# Minibinder design review: XisI

The target was the XisI protein from Cyanophyceae.

Target sequence: MDKLTEYPKIIKRILTEYVELCNRRHNRDMETFLIIDEPKGHYIWMNLGWQNGERITGMTVYVRIRDCKFWIEEDWTEDGIATDLVRAGVAKEDIVLAFHEPKMRQYTDFAVAL

Starting binder: EERRPRFLMTVTEEIVDGKLRVTATFPGGVTIVLDIDANLRVEITISNVPDDPLQKLHHAYIARKLAQRVLRRLR

In silico complex, binder last:
């Protein structure tokens, strides 16, 4: 697998599918969309809206591609984005659970990377 | 009724025995309960997590982030 070409396609597909599902269950008070900086490797699933008079701004998922690895910085999904990446054929050693301290990553099947 | 996507939690809050109880439930049944007392001490209970190390780690992380978000609001 050519990681430089394929990994960006994989994360874009996964996040696009989630965003499309959110928008199919239409909530006129909420917007769901992607923010992507491809040259710098940032992939963000955002929500904006109003609930009970409060402004809701939220990042549901934030994934970086750096050094041919996925760095999962934010993840509020039920199954976790790491699960979706593995199902899509990403090697576990190419996934960093960045929301865990580096010293704790050695106790997973995922990358320890710094 | 607007349903949240299958993969996102629904959060409710109530007062139980003088404590703030925050309950987050995922469509798959995973439930995170925060009980927060007047001193902002948090007790976290996570239930119905699949018997899988990755899922346990993931939901422990979600619970900690949820607790941090709620505490920030209360200060």
């Amino acid at each position: 697998m050519d990681k430089l070409t394929e990994y960006p396609k994989i994360i874009k597909r996964i996040l696009t599918e989630y965003v499309e599902l959110c928008n199919r269950r239409h909530n006129r008070d909420m917007e769901t969309f992607l923010i992507i900086d491809e040259p710098k490797g940032h992939y963000i699933w955002m929500n904006l809206g109003w609930q009970n008079g409060e402004r809701i701004t939220g990042m549901t998922v934030y994934v970086r591609i750096r050094d041919c690895k996925f760095w999962i910085e934010e993840d509020w999904t039920e199954d976790g984005i790491a699960t979706d990446l593995v199902r899509a054929g990403v090697a576990k050693e190419d996934i960093v659970l960045a929301f865990h301290e580096p010293k704790m990553r050695q106790y997973t099947d995922f990358a320890v990377a710094l | 009724e607007e349903r949240r996507p299958r993969f996102l939690m629904t959060v409710t809050e109530e007062i139980v025995d003088g404590k703030l109880r925050v309950t987050a439930t995922f469509p798959g049944g995973v439930t995170i309960v925060l009980d927060i007392d007047a001193n902002l001490r948090v007790e976290i209970t996570i239930s119905n997590v699949p018997d899988d190390p990755l899922q346990k780690l993931h939901h422990a992380y979600i619970a900690r982030k949820l607790a941090q978000r709620v505490l920030r609001r209360l200060r």

All structures and outcomes here were predicted computationally, and none was tested by experiment.

## 1. R4N

R4N was flagged as making no predicted difference to affinity. This binder loop position only grazed target R25 with either side chain, so removing its charge apparently mattered little. The starting design remained the reference.

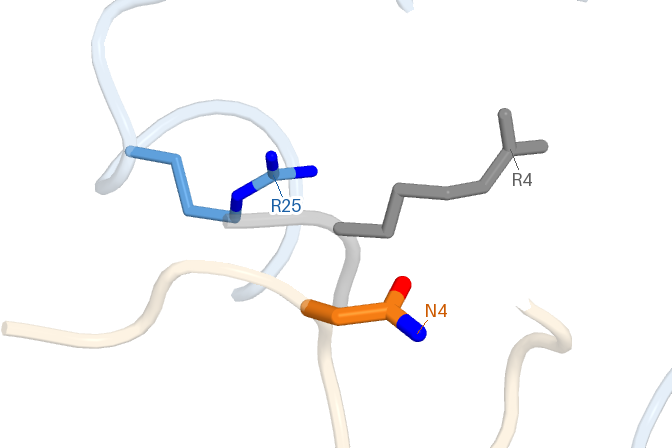
R4N beside target R25, with the old side chain gray, the new one orange and target residues blue. The close-ups each come from a single predicted structure, whose polar contacts are dashed; a bond that most other predictions lack is treated as absent in the text.

## 2. G28K, L54T, H59F

Together, G28K, L54T and H59F pushed predicted binding upward. In a binder loop, K28 kept glycine's backbone hydrogen bond to target E78, packed against that residue and formed a salt bridge with D79. On the binder helix, T54 still touched target F110 and added contact with T108 and a hydrogen bond to the D109 backbone. F59 lay against target E78 but gave up histidine's hydrogen bond.

No mutation could be credited individually. All three were carried into the new reference.

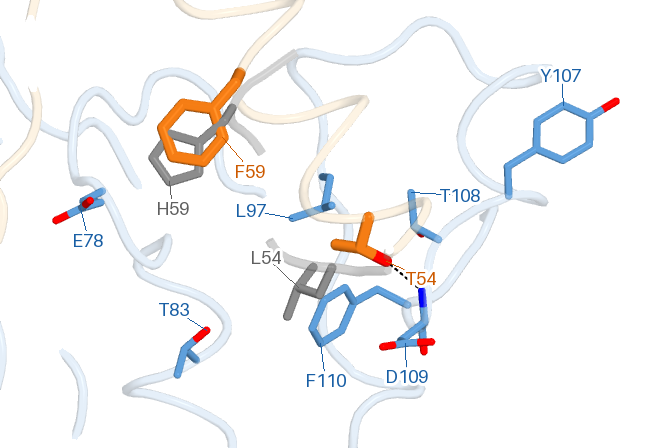
L54T and H59F with target E78, T108, D109 and F110.

## 3. L57H, H58R, Y61W

The variant with L57H, H58R and Y61W was predicted to bind far more weakly than the reference. On the binder helix, H57 kept leucine's contact with target H100. R58 gained a hydrogen bond to the target E78 backbone but left D75. W61 stayed against target F99 and met E74, while losing tyrosine's packing and backbone hydrogen bond at D75. The larger side chains may have fitted poorly around D75, and the set was dropped.

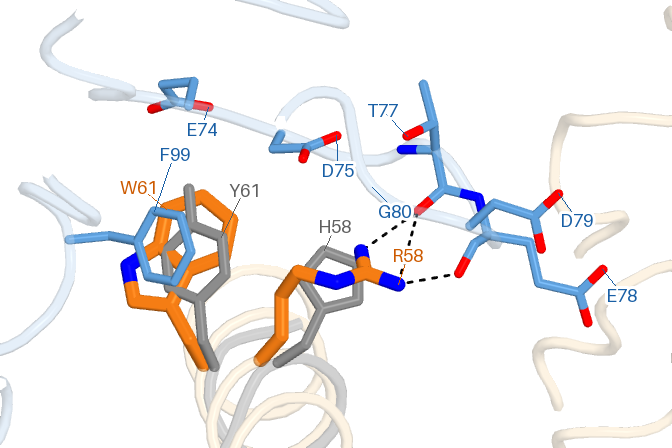
H58R and Y61W with target E74, D75, T77, E78 and F99.

## 4. Q55R

With Q55R, the result was a tighter predicted binder than the reference. The binder's helical glutamine had only brushed target E78 and D79, whereas arginine hydrogen-bonded to both backbones and packed against D79. Its reach and positive charge probably suited this acidic loop. Q55R joined the reference.

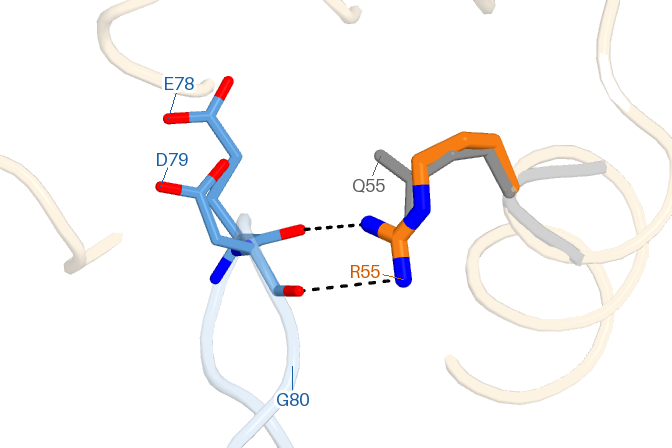
Q55R with target E78, D79 and G80.

## 5. A24G

Predicted affinity improved over the reference with A24G. Neither residue at this binder strand position touched the target consistently. Elsewhere, binder L8 gained contact with target T77, while binder R6 approached the like-charged target R25. Removing the methyl group may have let the binder settle differently, but the contacts gave no clear explanation. A24G was carried forward.

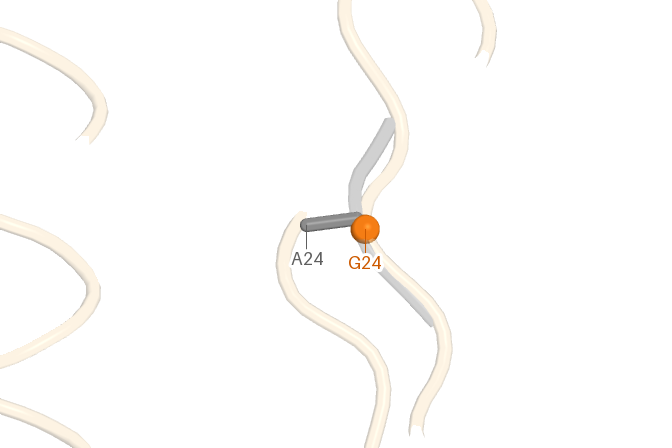
A24G, with no target residue near enough to be drawn.

## 6. F7W, R55P, L66V

In the F7W, R55P and L66V mutant, predicted binding was greatly diminished. Binder loop residue F7 had nestled against target Y18, L21, C22 and W45, with a backbone hydrogen bond to E78. Tryptophan lost all of this and merely skimmed target W76. P55 lost arginine's hydrogen bonds, while V66 preserved the helix's contact with target W76. An oversized ring and a helix-disrupting proline were both plausible causes, and the reference stood.

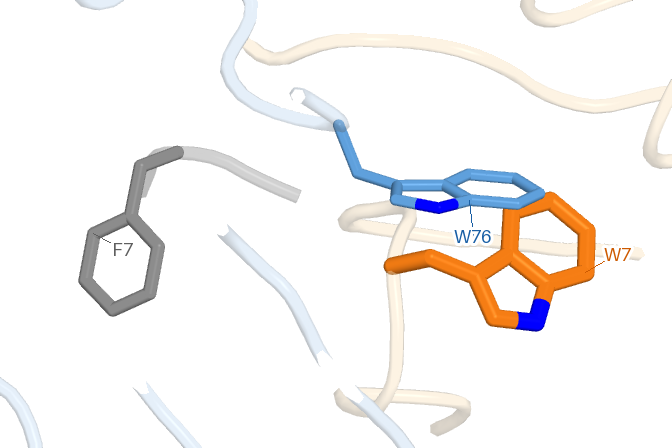
F7W near target W76, with the old binder superimposed on the new pose.

## 7. K65I

K65I was flagged for a large predicted affinity loss. The binder's helical lysine had both packed against target W76 and formed a salt bridge with E74. Isoleucine kept only the packing, which suggested that the charge pair mattered. A new hydrogen bond from binder Y61 to target E74 did not compensate, and K65 was retained.

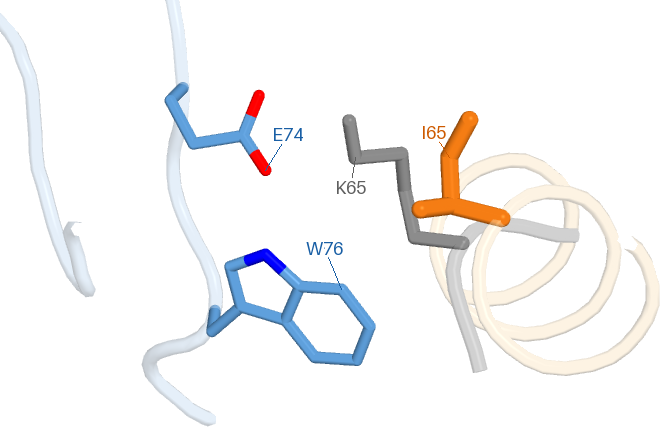
K65I with target E74 and W76.

## 8. R3Y, K28P, L66Q

Overall, R3Y, K28P and L66Q pushed predicted binding downward. Y3, near the binder's N-terminus, made only faint contact with target L21 and R25, and Q66 still lay against target W76. P28 lost every contact with target E78 and D79. Proline cannot donate a backbone hydrogen bond, making it the likeliest cause, though it was not tested alone. The variant was set aside.

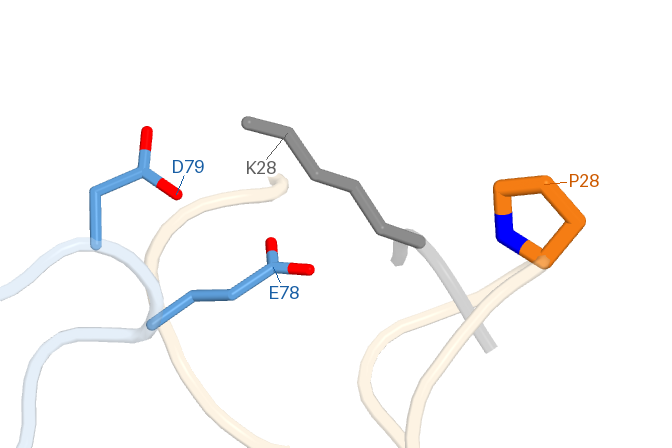
K28P with target E78 and D79.

## 9. R55S

The R55S variant was expected to bind more weakly than the reference. Serine made no lasting target contact, probably being too short to reach the E78 and D79 backbones. Neighbouring binder T54 also lost its contacts with target T108 and D109. R55 stayed.

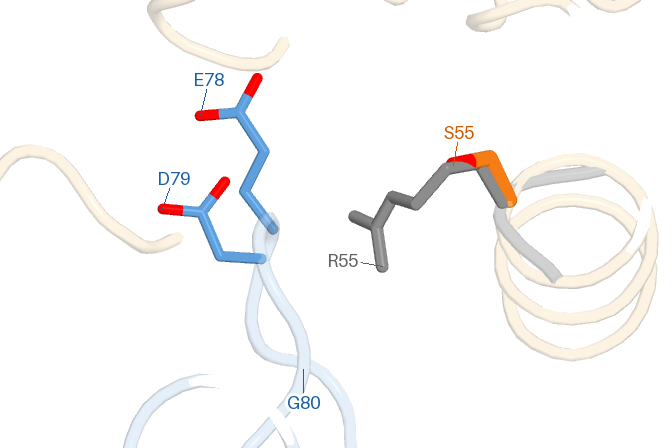
R55S with target E78, D79 and G80.

## 10. R73Q

With R73Q, the binder was predicted to be about as tight as the reference. Arginine, near the end of the binder helix, had packed and formed a salt bridge with target E54, which glutamine hardly reached. Unlike the K65 charge pair, this one appeared dispensable. The reference was unchanged.

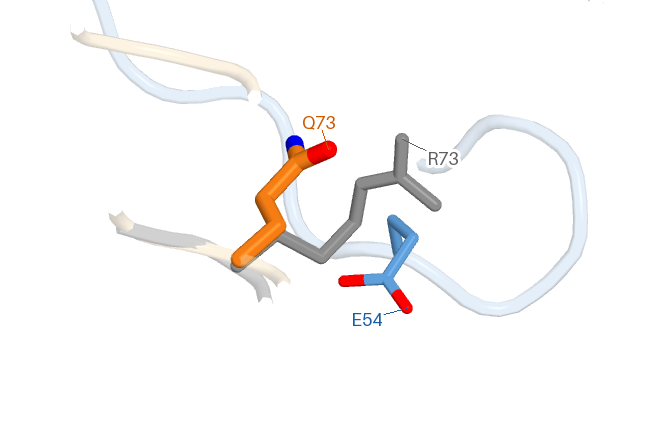
R73Q with target E54.

## 11. R4N, D52S, Q68E

Predicted affinity held at the reference level with R4N, D52S and Q68E. Binder N4 lost a faint contact with target L21, and helix position 68 stayed clear of the target. S52 removed a binder loop charge near the similarly charged target D109, and binder T54 gained a hydrogen bond to D109. Relieving that apparent repulsion brought no net benefit, so none was adopted.

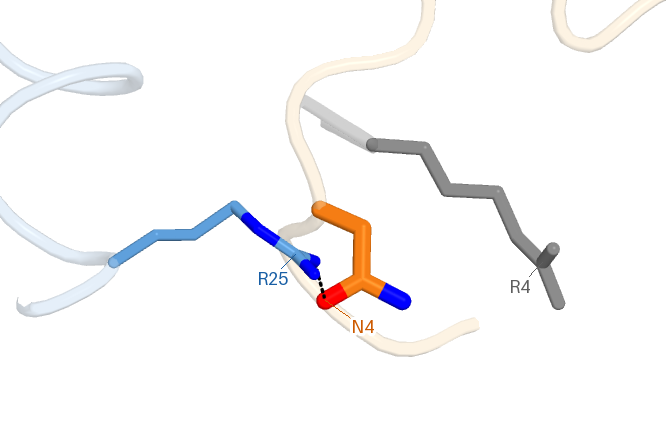
R4N near target R25.

## 12. R3D, R4N, R6P

In the R3D, R4N and R6P mutant, predicted binding was preserved. D3 stayed off the target, N4 made a backbone hydrogen bond to target R25, and P6 removed the positive charge beside it. The binder's N-terminal loop seemed tolerant at these positions, but the reference was kept.

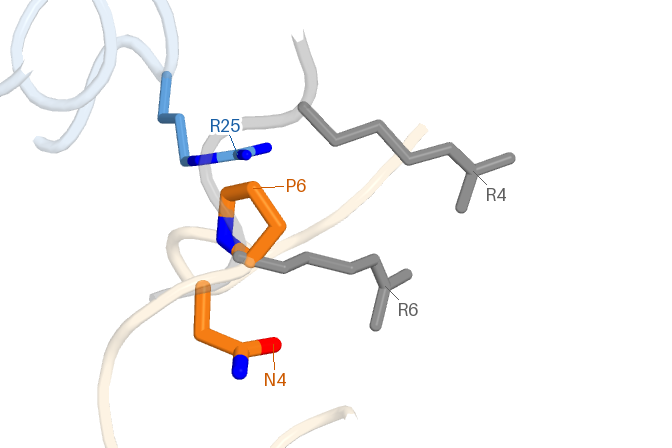
R4N and R6P near target R25, with the old binder superimposed on the new pose.

## 13. E2N, R3D, P53I

E2N, R3D and P53I were flagged as neutral for predicted affinity. Binder N2 remained out of contact, while D3 came to rest against target R25. At the start of the binder helix, I53 packed against target Y107, but binder T54 lost its contacts with target D109 and F110. Gains and losses may have cancelled, and the reference stood.

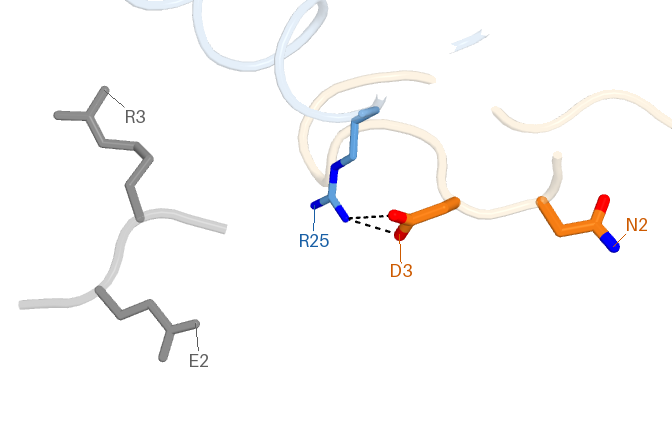
R3D and E2N near target R25, with the old binder superimposed on the new pose.

## 14. P5A, F59L, I62Y

Together, P5A, F59L and I62Y pushed predicted binding sharply downward. Binder A5 lost a light contact with target R25, and L59 scarcely reached target E78, where phenylalanine had packed. Y62 still met target W76, but the pose shifted, costing binder F7 its backbone bond to target E78 and binder M9 its contact with W76. The bulky tyrosine may have displaced the binder, although its effect was not isolated. The set was dropped.

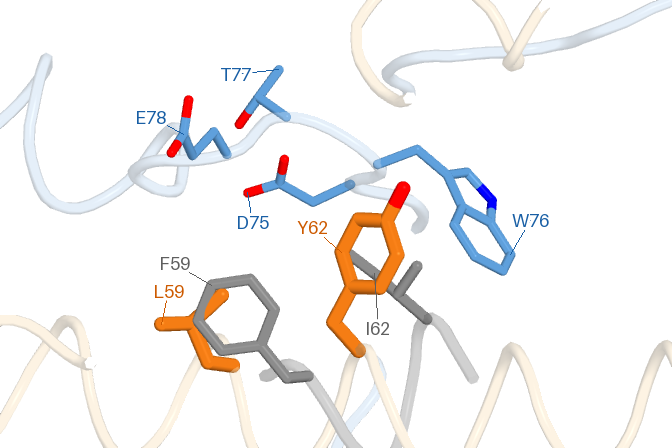
I62Y and F59L with target D75, W76, T77 and E78.

## 15. R4S, K28S, R55K

The variant with R4S, K28S and R55K was predicted to bind about as strongly as the reference. Binder S4 remained peripheral. S28 lost the salt bridge to target D79 but kept the backbone hydrogen bond to E78 and added another bond to it. K55 still bonded to the target D79 backbone. This suggested that position 28 did not require a charge and that lysine could serve at 55. The reference was kept.

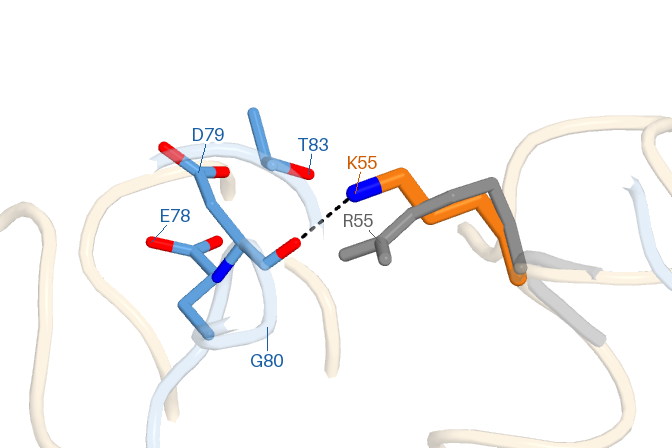
R55K with target E78, D79, G80 and T83.

## 16. R3N, F7Y, I62V

With R3N, F7Y and I62V, the result was a looser predicted binder than the reference. Binder N3 only brushed target R24. Y7 kept most of phenylalanine's contacts, trading target L21 for T77 and hydrogen-bonding to the Y18 backbone. The smaller V62 still touched target W76. Burying a hydroxyl or thinning the packing could have been costly, but the contacts did not settle it. None was carried forward.

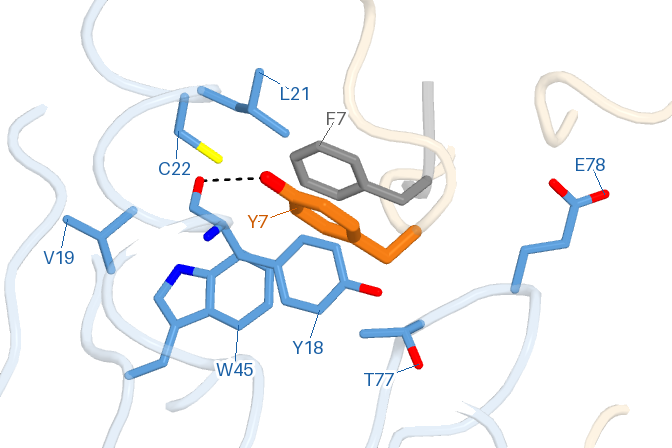
F7Y with target Y18, L21, C22, W45, T77 and E78.

## 17. P53I

Predicted affinity was retained with P53I alone. Isoleucine packed against target Y107, which the binder's proline had only grazed, but binder T54 again lost its hydrogen bond to the target D109 backbone. The extra hydrophobic contact gave no net gain, and the reference stood.

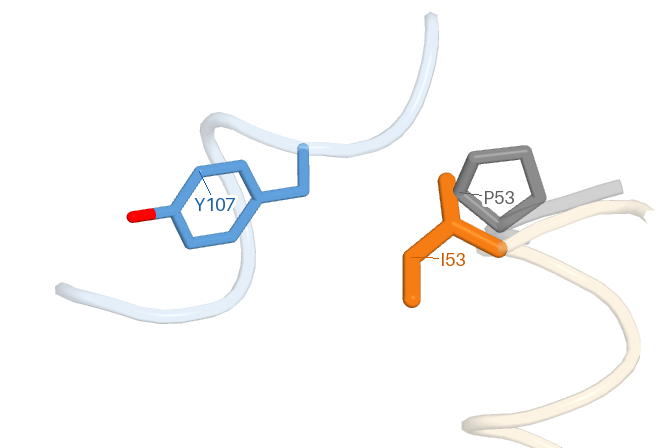
P53I with target Y107.

## What the predictions favored

The best design was variant 5, carrying A24G, G28K, L54T, Q55R and H59F. It was predicted to bind far better than the starting design, with a confidently modelled interface.

Final binder: EERRPRFLMTVTEEIVDGKLRVTGTFPKGVTIVLDIDANLRVEITISNVPDDPTRKLHFAYIARKLAQRVLRRLR

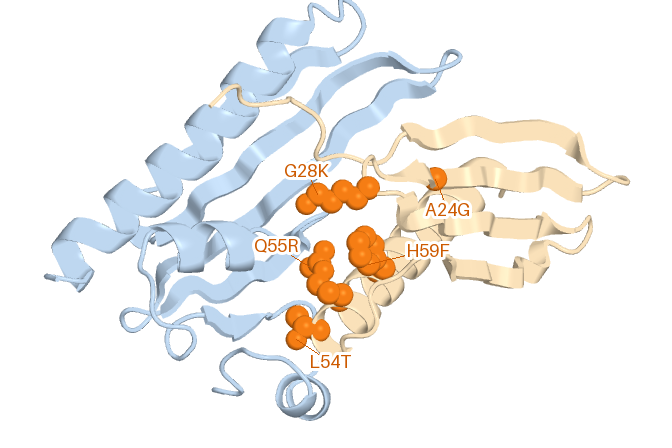
The final complex, with the target pale blue, the binder pale orange and side chains that differ from the start as orange spheres.

The predictions favored a binder built around the target's E74 to D79 stretch. Single mutations most clearly supported lysine at binder position 65, pairing with target E74, and a long, positive side chain at 55, reaching the acidic loop backbone. Glycine at binder position 24 also helped, apparently indirectly.

Evidence for the other positions came from combined mutations and modelled contacts. It favored binder F7 in the hydrophobic patch of target Y18, L21, C22 and W45, with nonpolar M9, I62 and L66 against target W76. Binder H58 and Y61 suited target D75, while binder F59 and a backbone hydrogen bond from position 28 suited target E78. Binder T54 covered target T108 to F110.

The predictions argued against removing the charge at binder position 65 or shortening 55 to serine. Less directly, they disfavored proline at 28 or 55 and larger side chains at 7, 58, 61 or 62. Changes to the binder's first few residues, or at 52, 53, 68 and 73, offered no predicted gain.